Substitutions in an antibody Fv directed at a DUF4936 family protein

The target was a DUF4936 family protein from Undibacterium. Its binding site was almost entirely helical, with leucine and alanine side chains lying among glutamines and other polar residues.

Target sequence: MNCYIYFKASAGKEAEVLQQERLLQNLMRQAYQQSSGLQRRPTEQDGMHTWMEIYHQVTSDFEQRLELAYAQTGLKQLQSGERHMEYFLDVDLCA

Starting Fv sequence: VH: QVQLQESGPGLVKPSQTLSLTCSFSGFSLSSDSGAVGWIRQPSGKGLEWLAHIFYFDVEQYNPSLKSRLTISKDTSKNQVSLKITSVTAADTAVYFCARSGKYLFIIDSWGQGTLVTVSS VL: DIQMTQSTSSLSASVGDRVTITCRASQSINNALNWYQQKPGKAVKLLIYWASKLQSGVPSRFSGSGSGTDYTLTISSLQQEDFATYFCQQFSNFPWTFGQGTKLEIK

Predicted structure:
């Protein structure tokens, strides 16, 4: 089970978002052994970047753990609007 | 054994910049380990967290003081420094250096503290 | 910011007494709470982390409990070296905040 988290932030705050996402990634890795990735759309829209956090092989306690780690960061103050969380299964195309 | 020791000026005049240094041993901020930060305690008052710097070069500051604070590290010297600009009498306090090693959000080791007085 | 309140600023007790020190958060902190011991001129010492977990090297007479907004530190049989000031601290939300402290004095 993989989890994808989408949010928007001002394009002018890219450096701050990267700093706080690095903190989040390290907290999740050290406290919960949870690796993560970070992507964004290549271009801004209406002065905003769209960011995506990527978590592979999440566990049943993942949401509670992420909430605590996220609350340690300044990300809420950098985001515009809400964070969206979506779950995906890996699908094997083998016949 | 983890040890931290604060070094500061003792006395600073109002409007000047307060500079503090934490020298530490028993760990390093150049590897996958830990954070060092500053907490202060004004006389007869509670503790106030000021700032931390992590081994992965991220800095966090107390939002109420952020415009006046700069934290930095020198990993080759095992030192962390804090600067507070435009000091007033309200900045008179004992300043503690502290380490977060386990899970990065649990402060597990403190220095003995150094008194800084802001007075003309 | 989460405010941490230690409603008792000072307690008097005798060696051998059971002592309880309380701490209240302005919102639920889900056990993200530490307890510290402070003595004049000495390094502050971590006693309890995650509300109830005993730090290595801390005597077993210290224990922590609580949930939600209400937390306690208990010393089961007070010793001479336990006369100090005790602080709680939350790490649920940024920024980290401390209680005002409870000074434990000899009766």

All structures were computed, and each change in binding reflects a model's assessment of the predicted interface rather than a measurement. Binder residues carry the prefix H: or L: for the heavy or light chain and are numbered sequentially along each chain; residues without a prefix belong to the target.

In the starting design, the heavy chain covered the target from Gln19 to Ala31, while the light chain met Leu68, Ala71 and Gln72. Each variant was built on and compared with the template, meaning the best design up to that point.

The first variant, H:E59L, replaced a CDR-H2 glutamate that only grazed Gln19 and Gln20. Predicted binding was reduced. The variant could not be placed reliably on the target, and the faint original contacts did not explain why. A polar side chain may simply have suited this position near two glutamines better than leucine did.

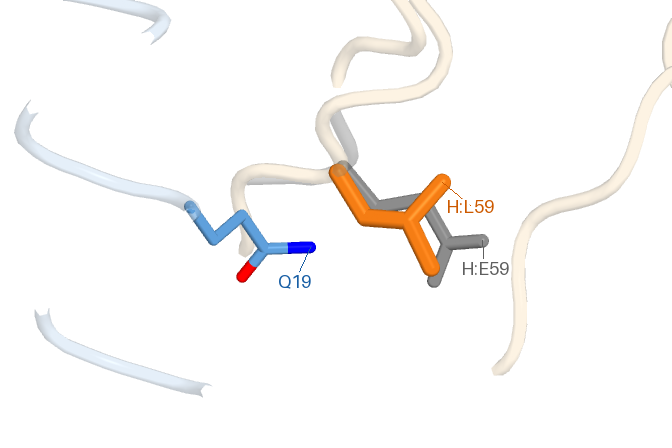
H:E59L beside target Gln19, with the old side chain in gray, the new one in orange and the target in blue. These views use one predicted model apiece and draw its polar contacts as dashes; the text follows the consensus of the predictions, so the two can differ.

L:W50V put valine in place of the CDR-L2 tryptophan that rested against Leu68. This variant was expected to be a weaker binder, and its position on the target was uncertain. Valine is hydrophobic but much shorter than tryptophan, so it probably could not cover the leucine as the broad indole ring had.

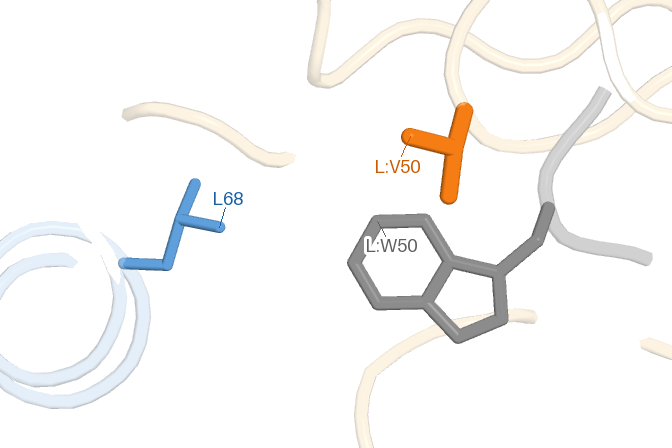
L:W50V and target Leu68.

In CDR-H2, H:Gln60 lay against Leu23 and formed a hydrogen bond to the backbone of Gln72. With H:Q60L, predicted binding was reduced, and no dependable complex emerged. Leucine offers a nonpolar surface of similar size but has no amide, which suggested that the hydrogen bond was an important part of the glutamine's contribution.

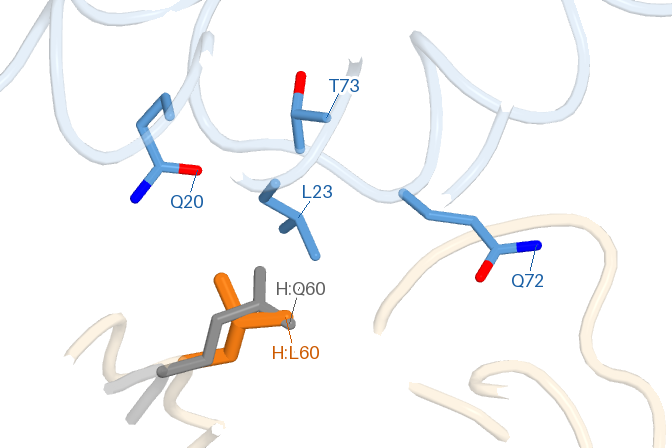
H:Q60L among target Gln20, Leu23, Gln72 and Thr73.

H:F54M/H:G101S changed a CDR-H2 phenylalanine that contacted Leu23, along with a CDR-H3 glycine that had no consistent target contact. The pair reduced predicted binding and left the binding mode unresolved. Methionine may have fitted Leu23 less well than a flat ring, or serine may have disturbed a loop shape that glycine allowed; the two effects could not be separated.

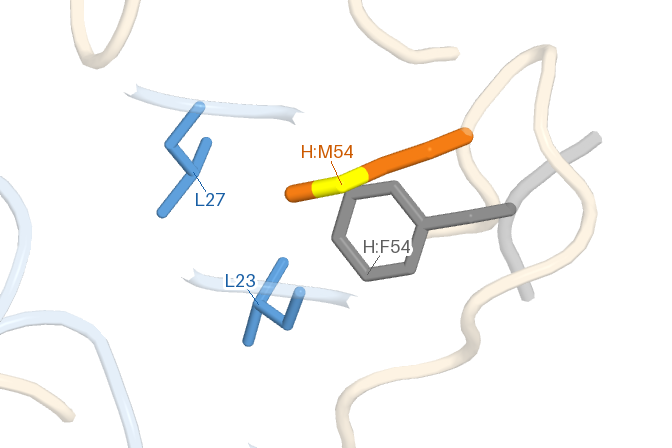
The H:F54M substitution near target Leu23 and Leu27.

L:N93R lengthened a CDR-L3 residue that had only brushed Ala71 and Gln72. Predicted binding was improved, and the variant became the template. The arginine lay against Ala71, although it also brought a positive charge close to that of Lys76. The added contact from its long side chain may have outweighed any repulsion.

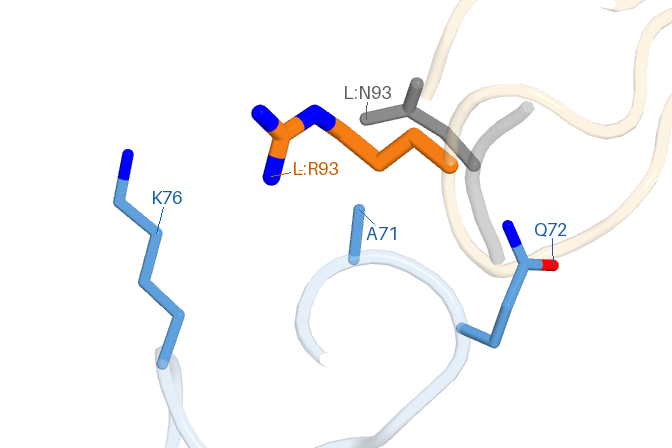
L:N93R with target Ala71, Gln72 and Lys76.

H:F54Y added a hydroxyl to the CDR-H2 ring that met Leu23. Predicted binding was essentially unchanged, and the template kept its phenylalanine. Tyrosine preserved the Leu23 contact, but packing was lost elsewhere, between H:Tyr55 and Gln30, H:Val58 and Arg22, and L:Arg93 and Ala71. In this background the hydroxyl appeared to be tolerated without net benefit.

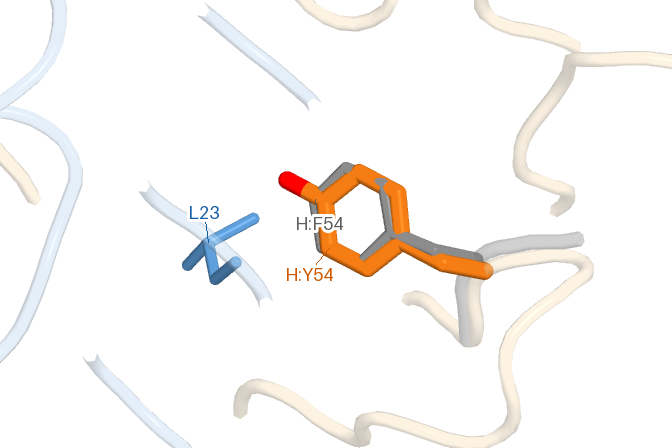
H:F54Y next to target Leu23.

The next substitution, L:F94I, altered a CDR-L3 residue that was packed against Gln72 and joined to Ala71 by a hydrogen bond between the two backbones. The variant was expected to be a much weaker binder. No reliable arrangement of the complex was obtained. Although isoleucine can form the same backbone bond, its branched side chain probably could not replace the ring in covering Gln72 and positioning the loop.

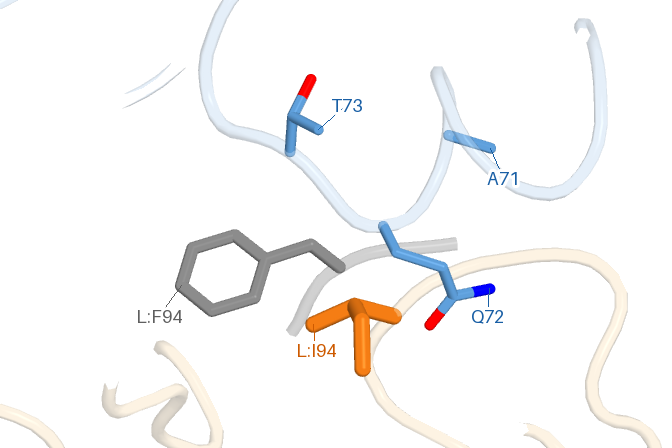
L:F94I alongside target Ala71, Gln72 and Thr73.

H:L104I exchanged the CDR-H3 leucine lying on Leu27 and Gln30 for its isomer. Predicted binding stayed about the same, so the template was not replaced. Isoleucine reached the same target residues, suggesting that this position accepted either branching pattern in an aliphatic side chain of that size.

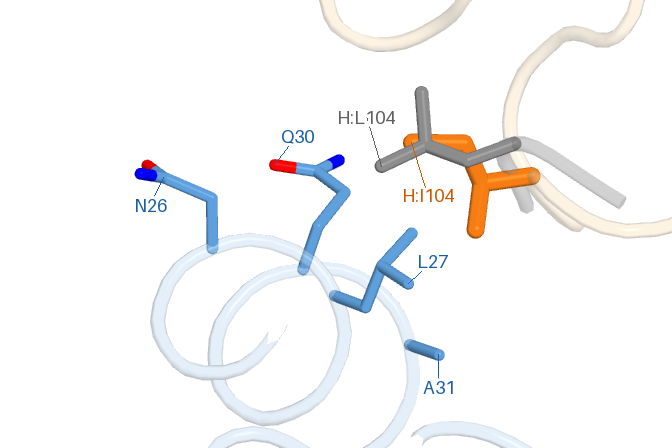
H:L104I facing target Asn26, Leu27, Gln30 and Ala31.

L:S92Y introduced a large ring at a CDR-L3 serine whose backbone was hydrogen-bonded to Gln72. Predicted binding was reduced, and the new contacts could not be assigned with confidence. Because the original bond did not involve the side chain, the likely problem was that tyrosine crowded the interface or shifted the loop that presented the backbone.

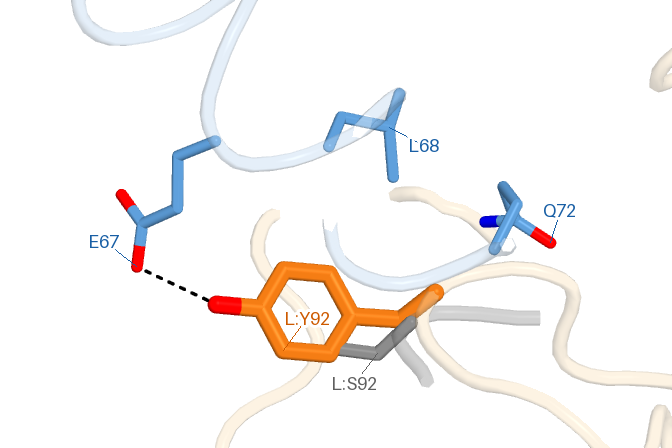
L:S92Y near target Glu67, Leu68 and Gln72.

H:Y103N/H:L104I changed adjacent CDR-H3 residues. In the template, the tyrosine made only marginal contact with Ala31, while the leucine sat against Leu27 and Gln30. This variant was expected to be a stronger binder, and both substitutions were carried forward. H:Ile104 kept the leucine's contacts, and H:Asn103 had no persistent contact with the target. Since H:L104I alone had been neutral, the gain pointed to H:Y103N or to the combination. Removing a bulky, little-used ring may have helped the loop settle, though the contacts did not show this.

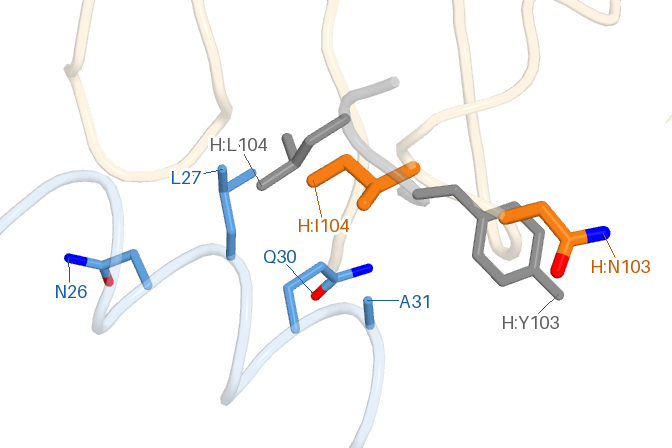
H:Y103N/H:L104I with target Asn26, Leu27, Gln30 and Ala31.

In CDR-H1, H:S33V replaced a serine that lightly touched Gln30. The result was expected to be a weaker binder. Valine made no lasting contact with the target, so it added nonpolar bulk without finding a partner there. The small polar serine may also have been more compatible with the shape of the loop.

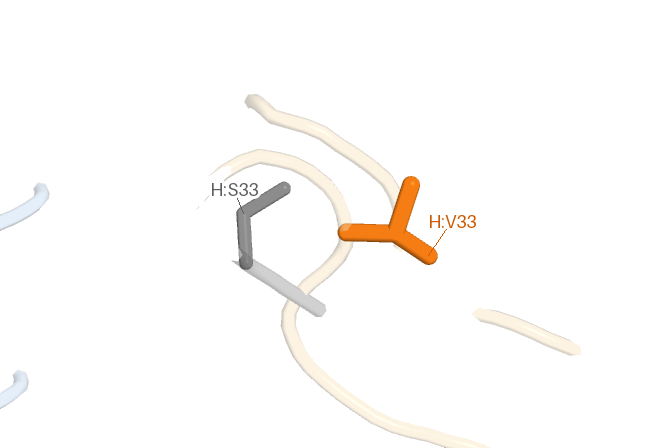
H:S33V, with the earlier binder superimposed on the new pose and no target residue near enough to draw.

H:Q60R placed a longer, positively charged side chain at the glutamine that linked Leu23 with the backbone of Gln72. Predicted binding was sharply reduced, and the Fv had no well-defined placement. Arginine can donate hydrogen bonds, so that ability alone seemed insufficient; its length or charge probably did not suit the space occupied by glutamine.

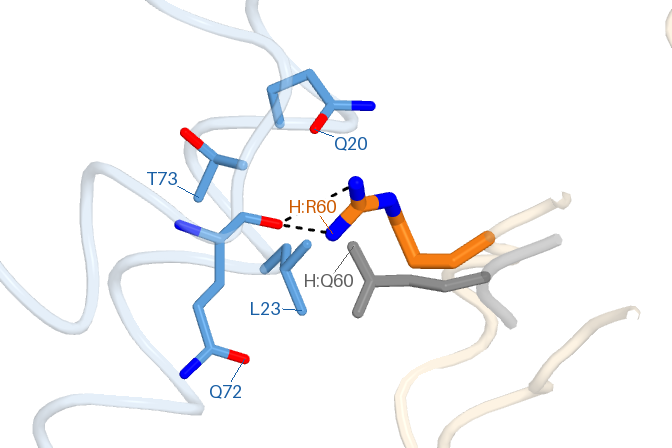
H:Q60R among target Gln20, Leu23, Gln72 and Thr73.

L:F91M removed a CDR-L3 ring that contacted Leu68 in the template, at a residue whose backbone was hydrogen-bonded to Gln72. This variant was expected to be a far weaker binder, and it yielded no trustworthy model of the complex. The rigid phenylalanine may have braced the loop against Gln72 in a way that flexible methionine could not.

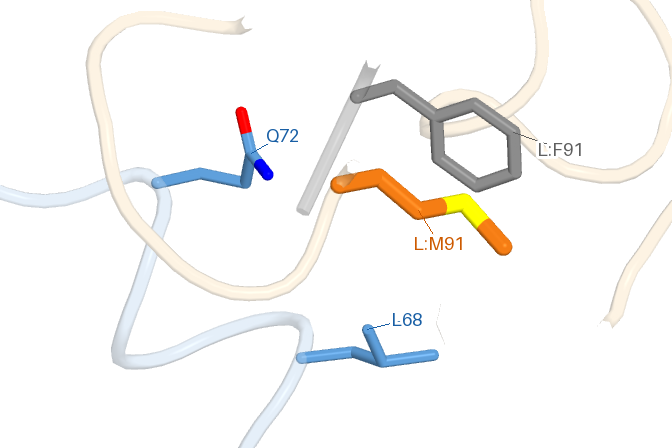
L:F91M beside target Leu68 and Gln72.

H:F54Y was then made in the template containing H:Asn103 and H:Ile104, where the phenylalanine touched both Leu23 and Leu27. Predicted binding was improved, and the tyrosine was retained. It contacted the same leucines and formed no new hydrogen bond to the target, so the contacts did not account for the gain. Given its earlier neutral result, the benefit apparently depended on the altered CDR-H3.

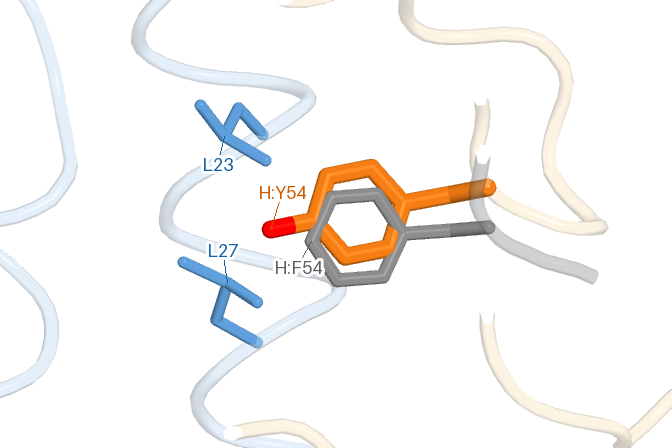
H:F54Y against target Leu23 and Leu27.

H:Y54N exchanged that tyrosine, which spanned Leu23 and Leu27, for a small amide. Predicted binding was greatly reduced, and the variant's orientation on the target was uncertain. Asparagine was probably too short and too polar to cover this hydrophobic patch.

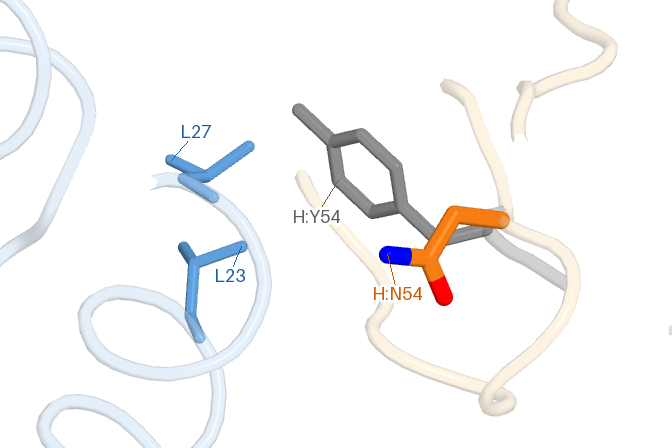
H:Y54N superimposed on the earlier design's pose, with target Leu23 and Leu27.

H:Y54M/H:D57E replaced the same leucine-facing tyrosine and lengthened a nearby CDR-H2 aspartate that had no regular target contact. The variant was expected to be a much weaker binder. Methionine still reached Leu23 and Leu27, and glutamate gained no stable contact, but H:Tyr55 lost its hydrogen bond to Gln30 and H:Phe105 lost contact with Leu27. A ring at H:54 may have helped organize these neighbors. That reading fitted both methionine variants, although each carried a second substitution that could have contributed.

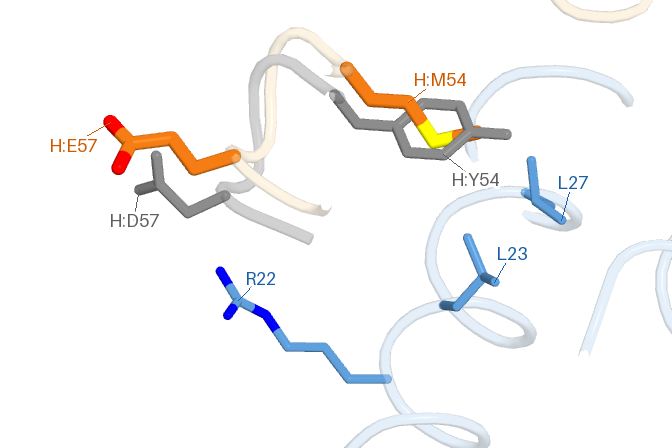
H:Y54M/H:D57E near target Arg22, Leu23 and Leu27.

H:G34P put proline at a CDR-H1 glycine that was only just in contact with Gln30. Predicted binding was improved, and this variant became the template. Proline packed against Gln30, and the backbone of H:Ser31 gained a hydrogen bond to the same residue. Contacts of H:Phe105 with Ala69 and of L:Phe91 with Leu68 were lost. Proline restricts backbone motion, and it plausibly held the loop in a shape whose fit to Gln30 more than offset those losses.

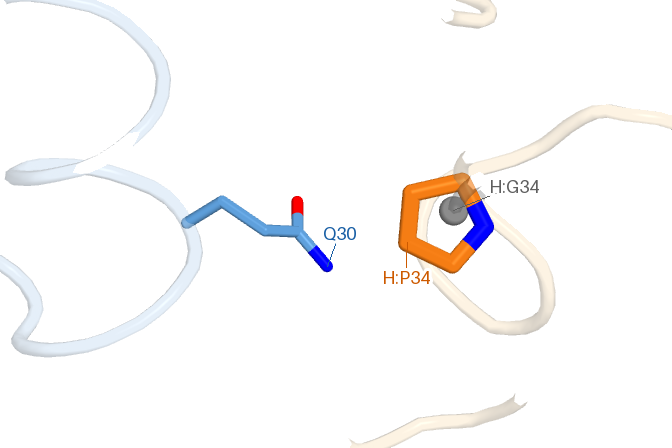
H:G34P and target Gln30.

H:Q60Y introduced an aromatic ring at the glutamine that, in this template, touched Leu23 and formed hydrogen bonds to Gln20 and the Gln72 backbone. Predicted binding was reduced. Tyrosine held no consistent contact with the target, although H:Phe105 regained its contact with Ala69. As with leucine and arginine, the replacement seemed unable to match glutamine's combination of reach and hydrogen-bonding geometry.

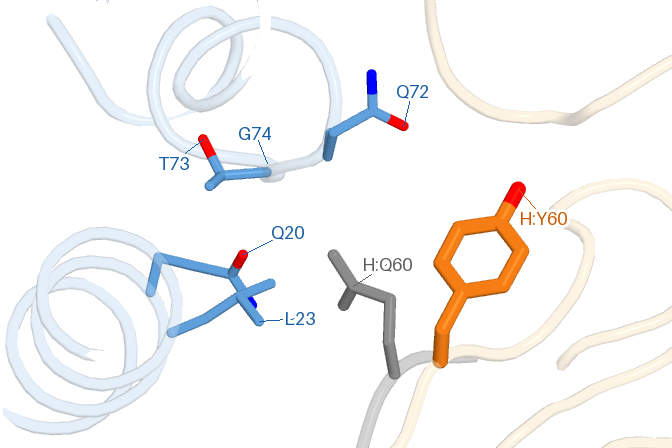
H:Q60Y with target Gln20, Leu23, Gln72, Thr73 and Gly74.

The best design overall carried H:G34P/H:F54Y/H:Y103N/H:L104I/L:N93R. It was expected to be a much stronger binder than the starting Fv, and its interface was modelled with confidence.

Final Fv sequence: VH: QVQLQESGPGLVKPSQTLSLTCSFSGFSLSSDSPAVGWIRQPSGKGLEWLAHIYYFDVEQYNPSLKSRLTISKDTSKNQVSLKITSVTAADTAVYFCARSGKNIFIIDSWGQGTLVTVSS VL: DIQMTQSTSSLSASVGDRVTITCRASQSINNALNWYQQKPGKAVKLLIYWASKLQSGVPSRFSGSGSGTDYTLTISSLQQEDFATYFCQQFSRFPWTFGQGTKLEIK

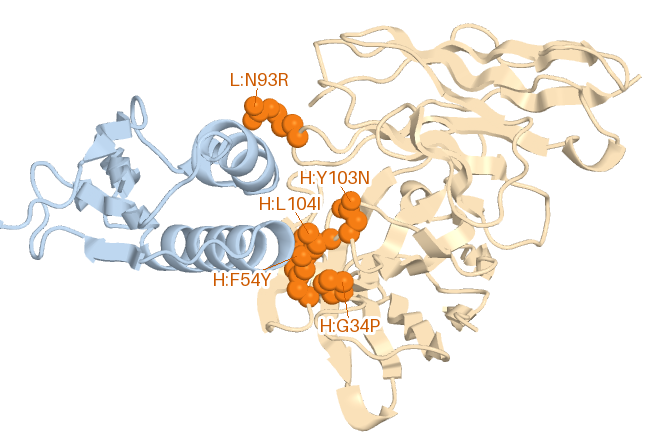
The final complex, with the target in pale blue, the binder in pale orange and the side chains that differ from the start as orange spheres.

Taken together, the predictions favored a binder that covered the target's leucines while forming hydrogen bonds to the neighboring glutamines. Leu23 and Leu27 were covered by H:Tyr54, H:Phe56, H:Val58, H:Ile104 and H:Phe105, the last of which also reached Leu68 and Gln72. An aromatic ring was preferred at H:54, with tyrosine ahead of phenylalanine only after the CDR-H3 changes. Either leucine or isoleucine served at H:104, and H:103 did not need a ring. Gln30 was best engaged with proline at H:34, alongside hydrogen bonds from H:Tyr55 and the H:Ser31 backbone. Glutamine at H:60 linked Gln20, Leu23 and Gln72 and was preferred to every replacement tried.

On the light chain, the predictions favored tryptophan at L:50 over Leu68, and a CDR-L3 that surrounded Ala71 and Gln72. That loop did best with phenylalanines at L:91 and L:94, a small serine at L:92 and a long arginine at L:93, while L:Trp96 supplied a further hydrogen bond to Gln72. The predictions argued against trading the aromatic rings at H:54, L:50, L:91 or L:94 for smaller or more flexible side chains, adding bulk at L:92, or placing hydrophobic residues at the polar edge positions H:33 and H:59.